Substitutions at a Helical Interface on an RDD Domain-Containing Protein

The target is an RDD domain-containing protein from Micrococcales, and the site considered here is awkward in a familiar way. Most of it is a greasy helical surface built from leucine, isoleucine and alanine, which rewards nonpolar side chains that fit closely. Along its edge, however, lie several arginines, together with a few small polar residues. A binder must therefore bury hydrophobic groups while meeting positive charge and hydrogen-bonding groups close by. All structures and all binding outcomes below come from a structure prediction model; none has been measured in an assay.

Target sequence: MNKPISPAMHGAIDYGFLATMLTAPSLLRLGRRARIVFALFGITQGALNALTDQPLSIKRLVSFRLHGAIEKSSGPVYLLVPVLAGIPRAPRERAFWLIMGAILVTVYNLTDWNATNTNR

Starting binder, a 72-residue minibinder: MSETEELIEEARRLADEVERLAEENGPDSPDTAREKVEYALKAAELMILAIKNGSPEALAAFFELVERLVDV

In silico complex, binder last:
Amino acid sequence: MNKPISPAMHGAIDYGFLATMLTAPSLLRLGRRARIVFALFGITQGALNALTDQPLSIKRLVSFRLHGAIEKSSGPVYLLVPVLAGIPRAPRERAFWLIMGAILVTVYNLTDWNATNTNR
Amino acid sequence: MSETEELIEEARRLADEVERLAEENGPDSPDTAREKVEYALKAAELMILAIKNGSPEALAAFFELVERLVDV
Repeated sequence: MNKPISPAMHGAIDYGFLATMLTAPSLLRLGRRARIVFALFGITQGALNALTDQPLSIKRLVSFRLHGAIEKSSGPVYLLVPVLAGIPRAPRERAFWLIMGAILVTVYNLTDWNATNTNR
Repeated sequence: MSETEELIEEARRLADEVERLAEENGPDSPDTAREKVEYALKAAELMILAIKNGSPEALAAFFELVERLVDV
């Protein structure tokens, strides 16, 4: 299978991303700026997911394909904002940033953005 | 009271609850973590409203609420 992540699975992962970005930075004792930046990313991703046409949504204002276009277009923001906040200078903040970024890229590339709910 | 003011009040009430739970049970306790998620979702509603209505008040409140959340 070319794209194993269904819209439902992607939606669940996005809510998991929100929960992780709200809790893990505190548990890892990351700096305050980093915790704010990651919280903003998590909340923004979760809000977009809650408004996206997928099985776990709260309100369907955004098509699943538009959701994917927004995620793809947000890549530069995910790279630039943490750099400006100084995250790469701190090893734990940098590691968390890069791990979560790798997860986002992987999930994006494995998600079936053309799904019609036929294969889940 | 406007929809924005009602949402800000509710979000601030949830923030007070998160802070209280963190003091009682620790900032990383399961009860505090659950309440943090509810608070974050309410803050997300405020962000959406700020964008929808072009409300600088709602946007400023959203950032204030994010800062309160991370300071727990």

In the starting model, binder helices 2 and 3 supply most of the interface. From helix 2, A40 lies against target L22 and I43, L41 against target L18, and I48 against target L51. From helix 3, F62, F63 and V66 cover target L40, and F62 also reaches target I43. Binder E67 and D71 form salt bridges with target R32, and the backbone of binder V70 hydrogen-bonds to target R35. Binder D28, in a loop, sits against target L27. Each trial below is compared with the running best, which at the outset is this starting binder.

Trial 1. Three substitutions are made together: L41F, A44I and E67Y. In the running best, L41 packs against target L18, A44 makes only slight contact with target I43 and A47, and E67 pairs with target R32. The combination L41F, A44I and E67Y is predicted to make binding weaker, and the running best stands. None of the three new side chains is placed with confidence. E67Y gives up a negative charge facing an arginine, which may contribute, but the trial cannot divide the loss among the three.

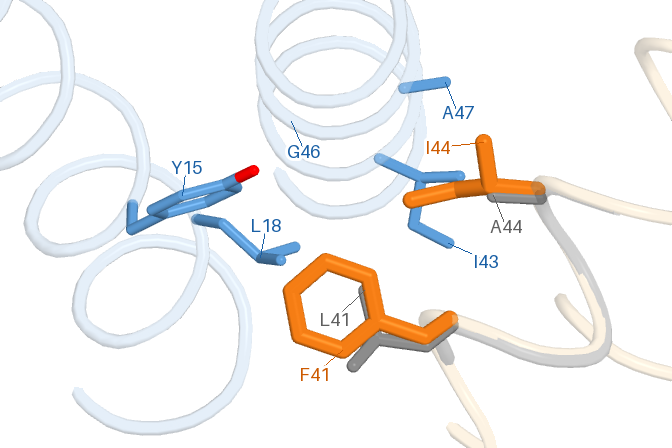
Close-up of L41F and A44I near target Y15, L18, I43, G46 and A47, laid onto the earlier design's pose, with old side chains gray, new ones orange and target residues blue. Dashes in these pictures mark polar contacts in a single prediction; only those that persist from model to model count as bonds in the text.

Trial 2. The substitutions are A40E, F62W and V70L. A40 touches target L22 and I43, F62 covers target L40 and I43, and V70 packs on target R35 and I36 while its backbone hydrogen-bonds to R35. All told, the A40E, F62W, V70L variant is predicted to bind the target more weakly, so the running best is kept. The model gives no reliable position for the new residues. A40E would bring a charge to a nonpolar patch, a plausible cost, though the other two changes may share the blame.

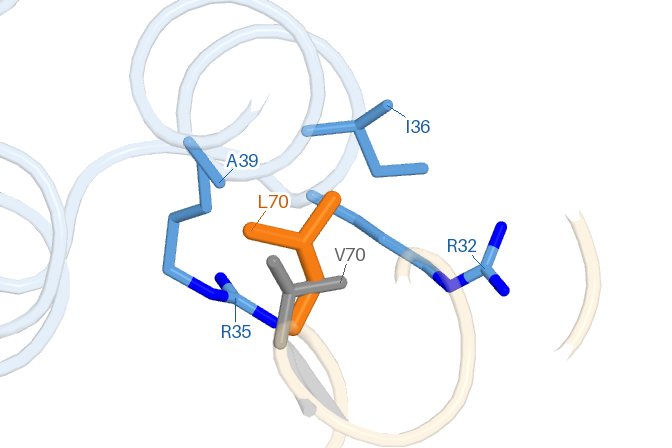
Close-up of V70L near target R32, R35, I36 and A39, with the variant laid onto the earlier design's pose.

Trial 3. The single substitution M47Q falls in helix 2, where M47 grazes target I43, T44 and A47 without settling firmly against any of them. Annotation for the binder: M47Q is predicted to make it bind the target much better, and the variant becomes the running best. Q47 now hydrogen-bonds to target T44. The likely reason is polarity: an uncharged amide can satisfy a threonine in a way that a methionine side chain does not.

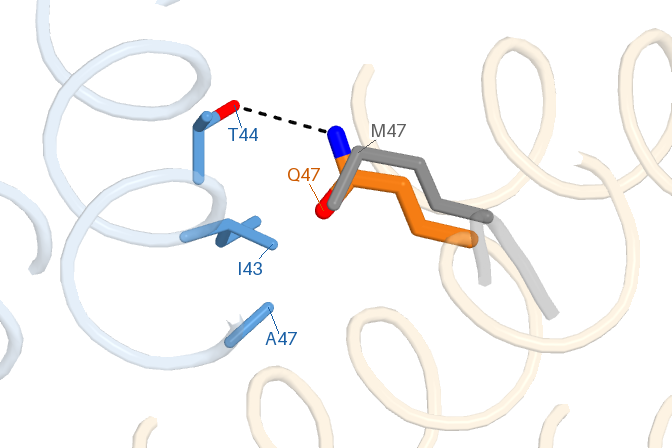
Close-up of M47Q beside target I43, T44 and A47.

Trial 4. V66A shortens a helix 3 side chain that packs on target L40. In terms of binding, V66A is predicted to be a large step backward from the running best, which is unchanged. A66 has no dependable modelled contact. Alanine offers less nonpolar surface than valine, and that loss against L40 probably matters.

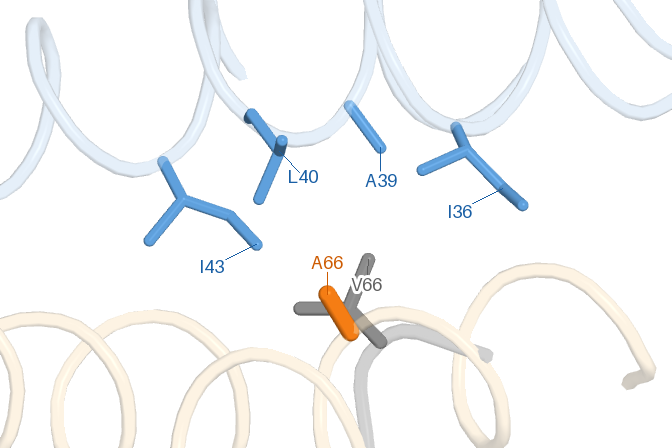
Close-up of V66A near target I36, A39, L40 and I43.

Trial 5. D28T, F62A and V66M are introduced together. D28 hydrogen-bonds to target S26 and packs on target L27; F62 covers target L40 and I43; V66 packs on target L40. In our computational screen, the combination D28T, F62A and V66M was predicted to weaken binding greatly, and the running best remains. No new contact is modelled with confidence at any of the three positions. F62A removes an entire aromatic ring from a greasy surface, a likely contributor, but the separate effects cannot be read from this trial.

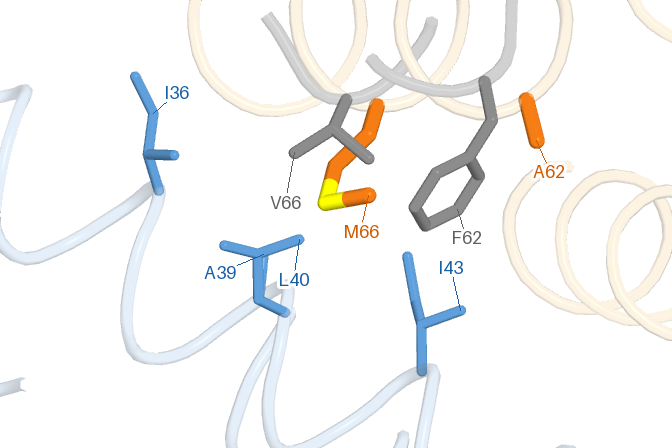
Close-up of F62A and V66M near target I36, A39, L40 and I43.

Trial 6. D28L replaces the loop aspartate, with its hydrogen bond to target S26 and its packing on target L27, by a nonpolar residue. D28L is predicted to make binding weaker, and D28 is retained in the running best. L28 still packs on L27, but the hydrogen bond to S26 is gone, and binder A40 no longer packs on target I43. Leucine keeps the greasy half of the contact and lacks the polar half, which may explain the loss.

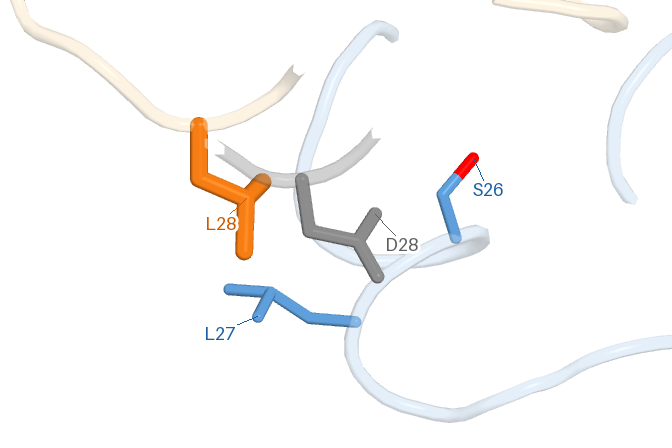
Close-up of D28L near target S26 and L27.

Trial 7. F62L tests the helix 3 phenylalanine alone; F62 packs on target L40 and I43. All told, the F62L variant is predicted to bind the target far more weakly, and the running best does not change. L62 finds no trustworthy placement. Since leucine is also hydrophobic, greasiness alone seems insufficient here; the larger, flat aromatic ring probably covers the two target residues better.

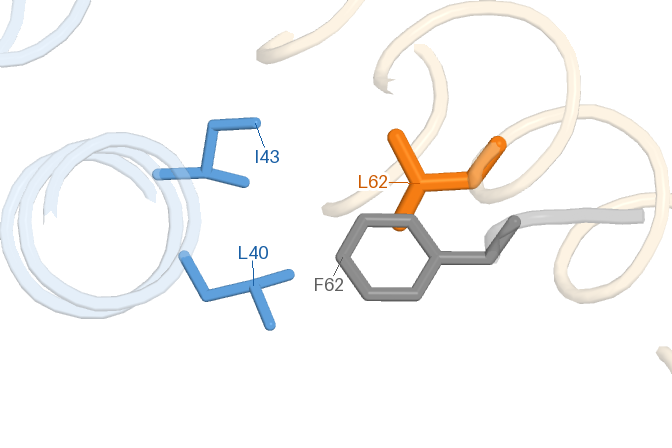
Close-up of F62L near target L40 and I43.

Trial 8. D71K reverses the charge of a residue that forms a salt bridge with target R32. Annotation for the binder: D71K is predicted to make it bind the target much worse, so D71 stays. The model shows no secure contact for K71. Lysine and arginine are both positive, so an attraction has probably been exchanged for repulsion.

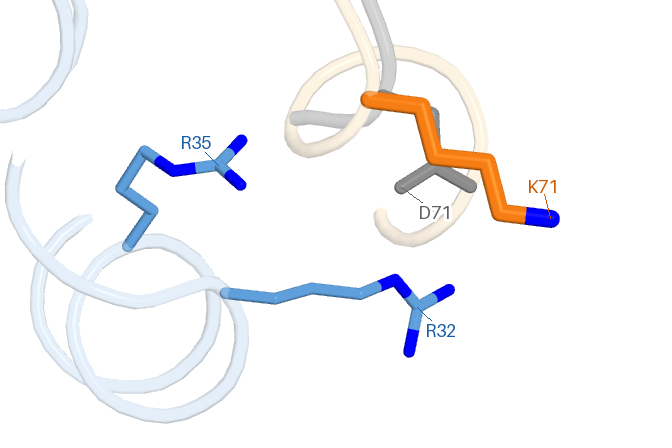
Close-up of D71K near target R32 and R35, with the variant laid onto the earlier design's pose.

Trial 9. E67D keeps the negative charge but shortens the side chain at a position where E67 pairs with target R32. In terms of binding, E67D is predicted to be a large step backward from the running best, which is kept. D67 is not confidently positioned against the target. As the charge is the same, reach is the likelier issue: aspartate is shorter than glutamate.

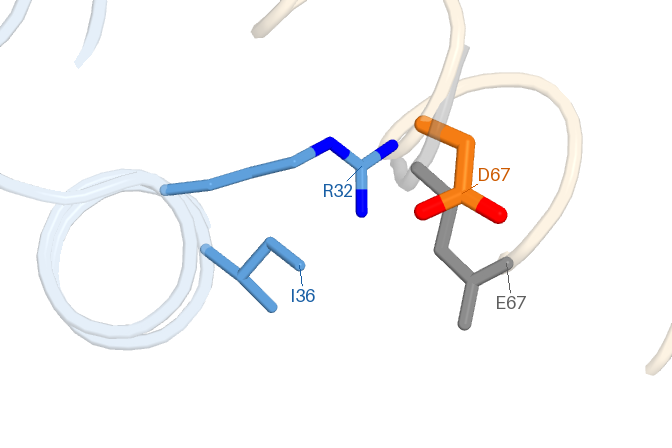
Close-up of E67D near target R32 and I36.

Trial 10. D28P, A44L and V66A are combined. D28 hydrogen-bonds to target S26 and packs on target L27, A44 packs on target A47, and V66 packs on target L40. In our computational screen, the combination D28P, A44L and V66A was predicted to weaken binding greatly, leaving the running best in place. All three new residues lack a dependable pose. V66A alone is already predicted to be very costly in trial 4, so this result says little about D28P or A44L individually.

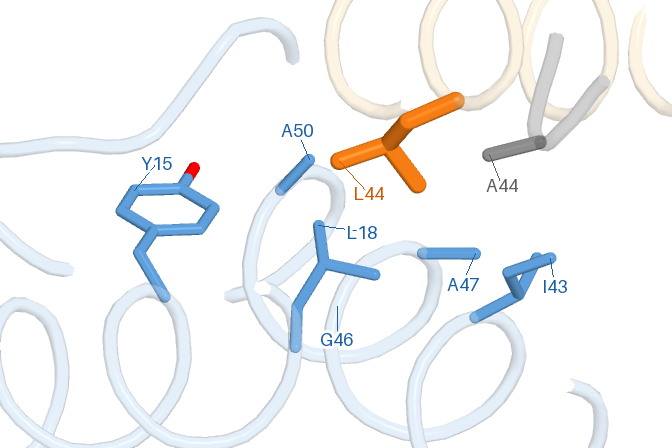
Close-up of A44L near target Y15, L18, I43, G46, A47 and A50.

Trial 11. D28E lengthens the loop side chain while preserving its charge; D28 hydrogen-bonds to target S26 and packs on target L27. D28E is predicted to make binding weaker, and the running best keeps D28. E28 only skims L27 and has no hydrogen bond to S26. Contacts from binder V37, A40 and L41 to target A19, I43 and L18 also disappear. The extra length appears to suit this spot poorly, even with the charge intact.

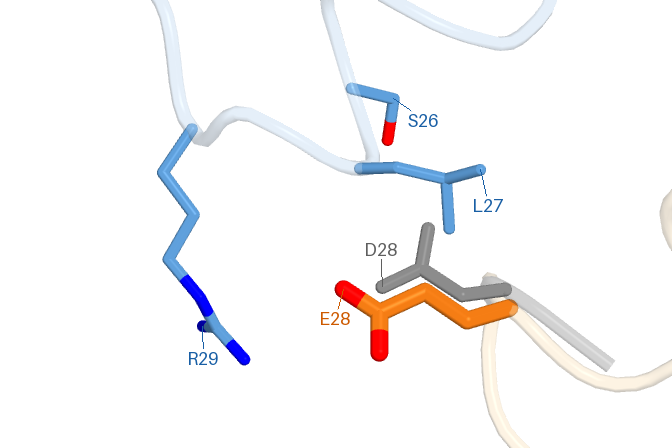
Close-up of D28E near target S26, L27 and R29.

Trial 12. A40G removes the methyl group by which A40 packs on target L22 and I43. All told, the A40G variant is predicted to bind the target far more strongly, and it becomes the running best. G40 itself makes only light contact with target L18, L22 and I43. Elsewhere, D28 gains packing on target S26 and a hydrogen bond to the backbone of target L27, and binder A43 now packs on target I43. A smaller residue may relieve crowding and allow these neighbours to engage.

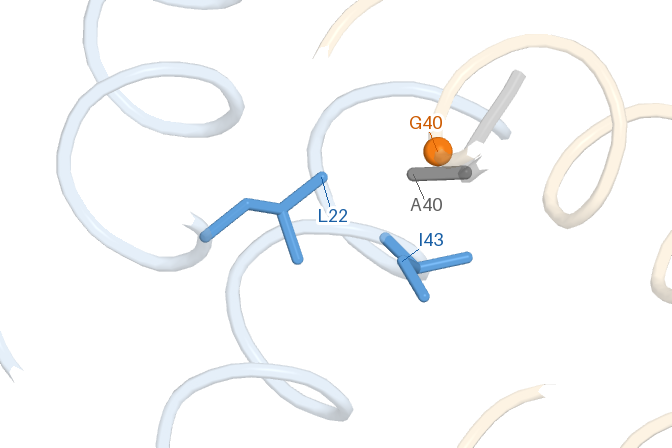
Close-up of A40G near target L22 and I43.

Trial 13. A44V enlarges a helix 2 residue that packs on target A47. Annotation for the binder: A44V is predicted to make it bind the target worse, and A44 is retained. V44 touches more of the target, namely I43, G46 and A47, yet D28 loses its packing on target S26 and its hydrogen bond to the backbone of target L27. The added bulk may disturb the fit elsewhere.

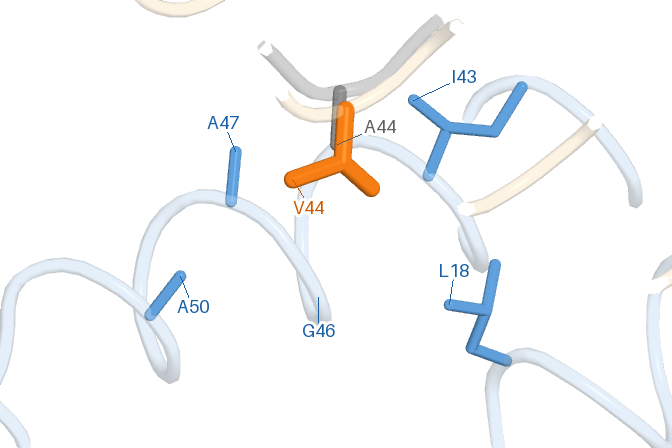
Close-up of A44V near target L18, I43, G46, A47 and A50.

Trial 14. Q47K revisits the residue introduced in trial 3; Q47 hydrogen-bonds to and packs on target T44. In terms of binding, Q47K is predicted to be a large step backward from the running best, so Q47 remains. K47 keeps the hydrogen bond but not the packing. A positive charge beside the largely nonpolar surroundings of T44 is a probable penalty.

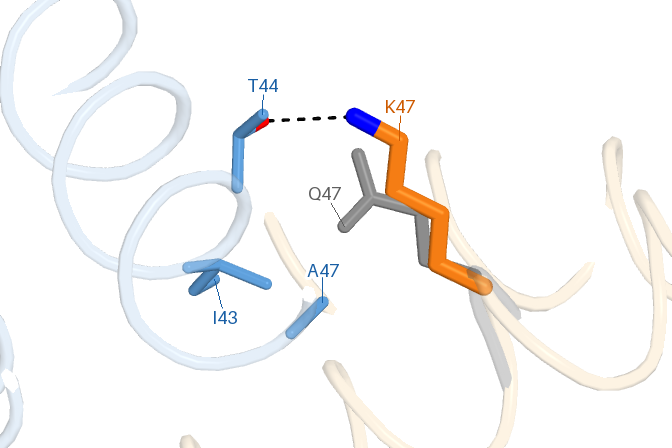
Close-up of Q47K near target I43, T44 and A47.

Trial 15. T4S in helix 1 is combined with E35L and Y39T in helix 2. None of T4, E35 and Y39 has a steady contact with the target. In our computational screen, the combination T4S, E35L and Y39T was predicted to strengthen binding, and all three substitutions enter the running best. The new residues make no steady target contact either, and some contacts from binder D28, F63 and L69 are lost. The interface does not explain the gain, nor can it be assigned to any one substitution.

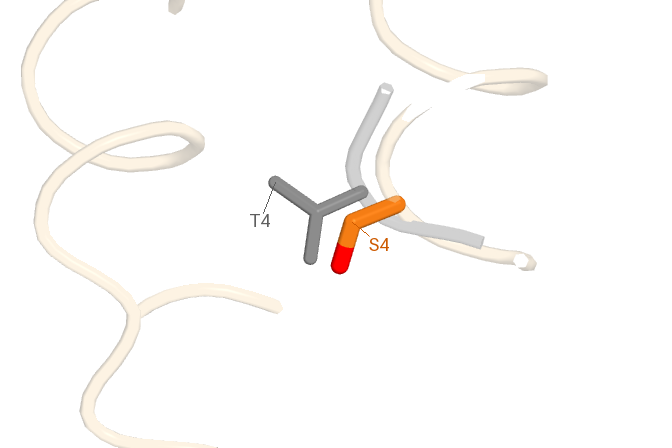
Close-up of T4S, with no target residue close enough to be drawn.

Trial 16. D28P, V37K and G40R are made together. D28 hydrogen-bonds to target S26, packs on S26 and L27, and forms a salt bridge with target R29; V37 packs on target A19; G40 lightly touches target L18, L22 and I43. The combination D28P, V37K and G40R is predicted to make binding much weaker, and the running best is unchanged. No replacement is placed reliably. D28P removes a negative charge near R29, one likely cost among several that cannot be separated.

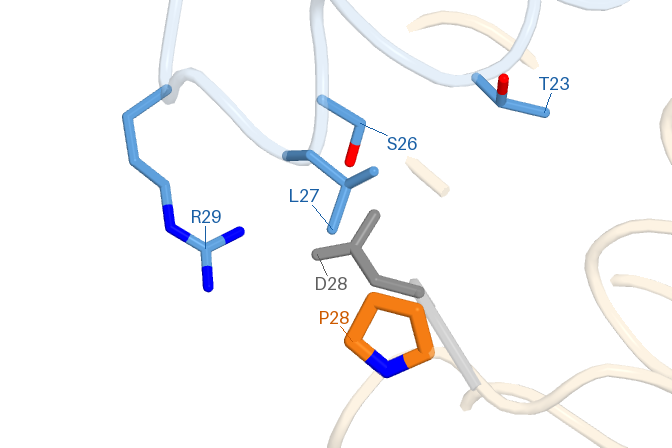
Close-up of D28P near target T23, S26, L27 and R29, with the variant laid onto the earlier design's pose.

Trial 17. V70I adds one carbon to a helix 3 residue that packs on target R35 and I36 and whose backbone hydrogen-bonds to R35. All told, the V70I variant is predicted to bind the target about equally well, and V70 is kept. I70 preserves these contacts and adds packing on target A39. The two side chains are chemically close, which fits the small effect.

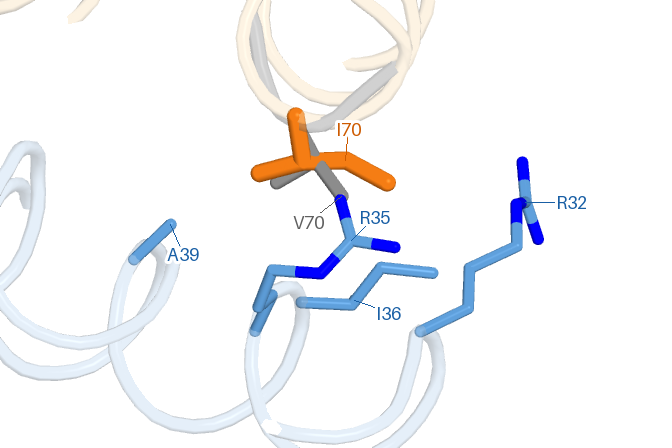
Close-up of V70I near target R32, R35, I36 and A39.

Trial 18. M1S changes the first residue of the binder, where M1 has no steady contact with the target. Annotation for the binder: M1S is predicted to make it bind the target about as well as before, and M1 stays in the running best. S1 makes no steady contact either, consistent with a position remote from the interface.

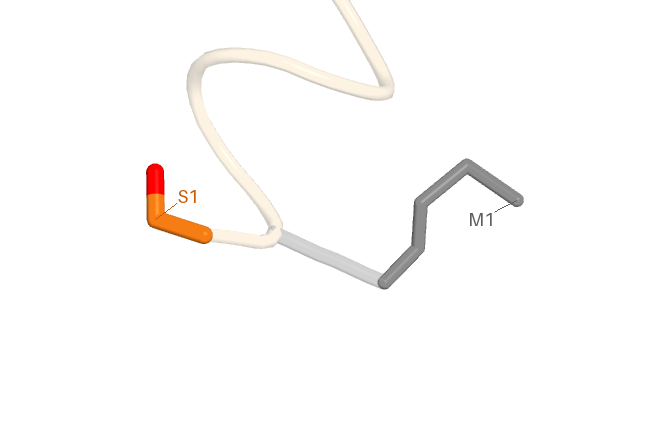
Close-up of M1S, with the old binder laid onto the new pose and no target residue close enough to be drawn.

Trial 19. A44Q places a longer, polar side chain where A44 packs on target A47. In terms of binding, A44Q is predicted to be a step backward from the running best, which keeps A44. Q44 packs on target G46 and A47 and hydrogen-bonds to the backbone of A47, but binder L41 loses its packing on target Y15 and A43 its packing on target I43. The greater size may cost more than the new hydrogen bond returns.

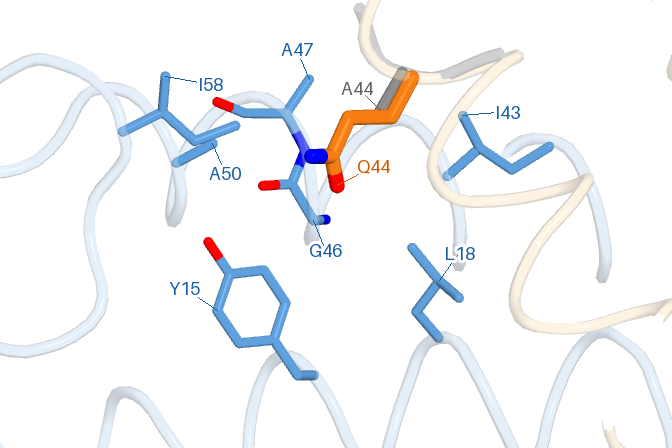
Close-up of A44Q near target Y15, L18, I43, G46, A47, A50 and I58.

The best design overall is the one reached in trial 15. It carries M47Q, A40G, T4S, E35L and Y39T, and is predicted to bind far more strongly than the starting binder.

Final binder: MSESEELIEEARRLADEVERLAEENGPDSPDTARLKVETGLKAAELQILAIKNGSPEALAAFFELVERLVDV

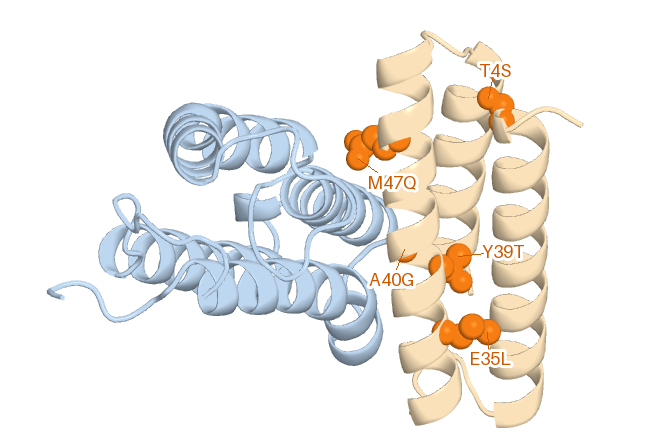
The whole final complex, with the target pale blue, the binder pale orange and the side chains that differ from the start shown as orange spheres.

What the predictions favor for this target is a binder that divides its work between two kinds of chemistry. On helix 3, position 62 should be phenylalanine, since even leucine is predicted to be very costly, and position 66 should keep valine rather than alanine, so that target L40 stays covered. Positions 67 and 71 should present negative charge to target R32; at 67 glutamate is favored over the shorter aspartate, and at 71 lysine is to be avoided. Position 70 tolerates valine or isoleucine.

On helix 2, small residues are favored where the chains meet closely: glycine at 40 and alanine at 44, where both valine and glutamine are predicted to weaken binding despite added contacts. Position 47 favors glutamine, polar but uncharged, opposite target T44; methionine and lysine both fare worse. In the loop, aspartate at 28 is favored for its polar contacts around target S26, and neither leucine nor glutamate replaces it well.

Some doubt remains. L41F, F62W, V70L and V37K were tried only in company, so their individual effects are unknown, and the benefit of T4S, E35L and Y39T belongs to the group. The broader lesson is that a new contact is not a gain in itself: at this site it is favored only when the neighbouring contacts survive it.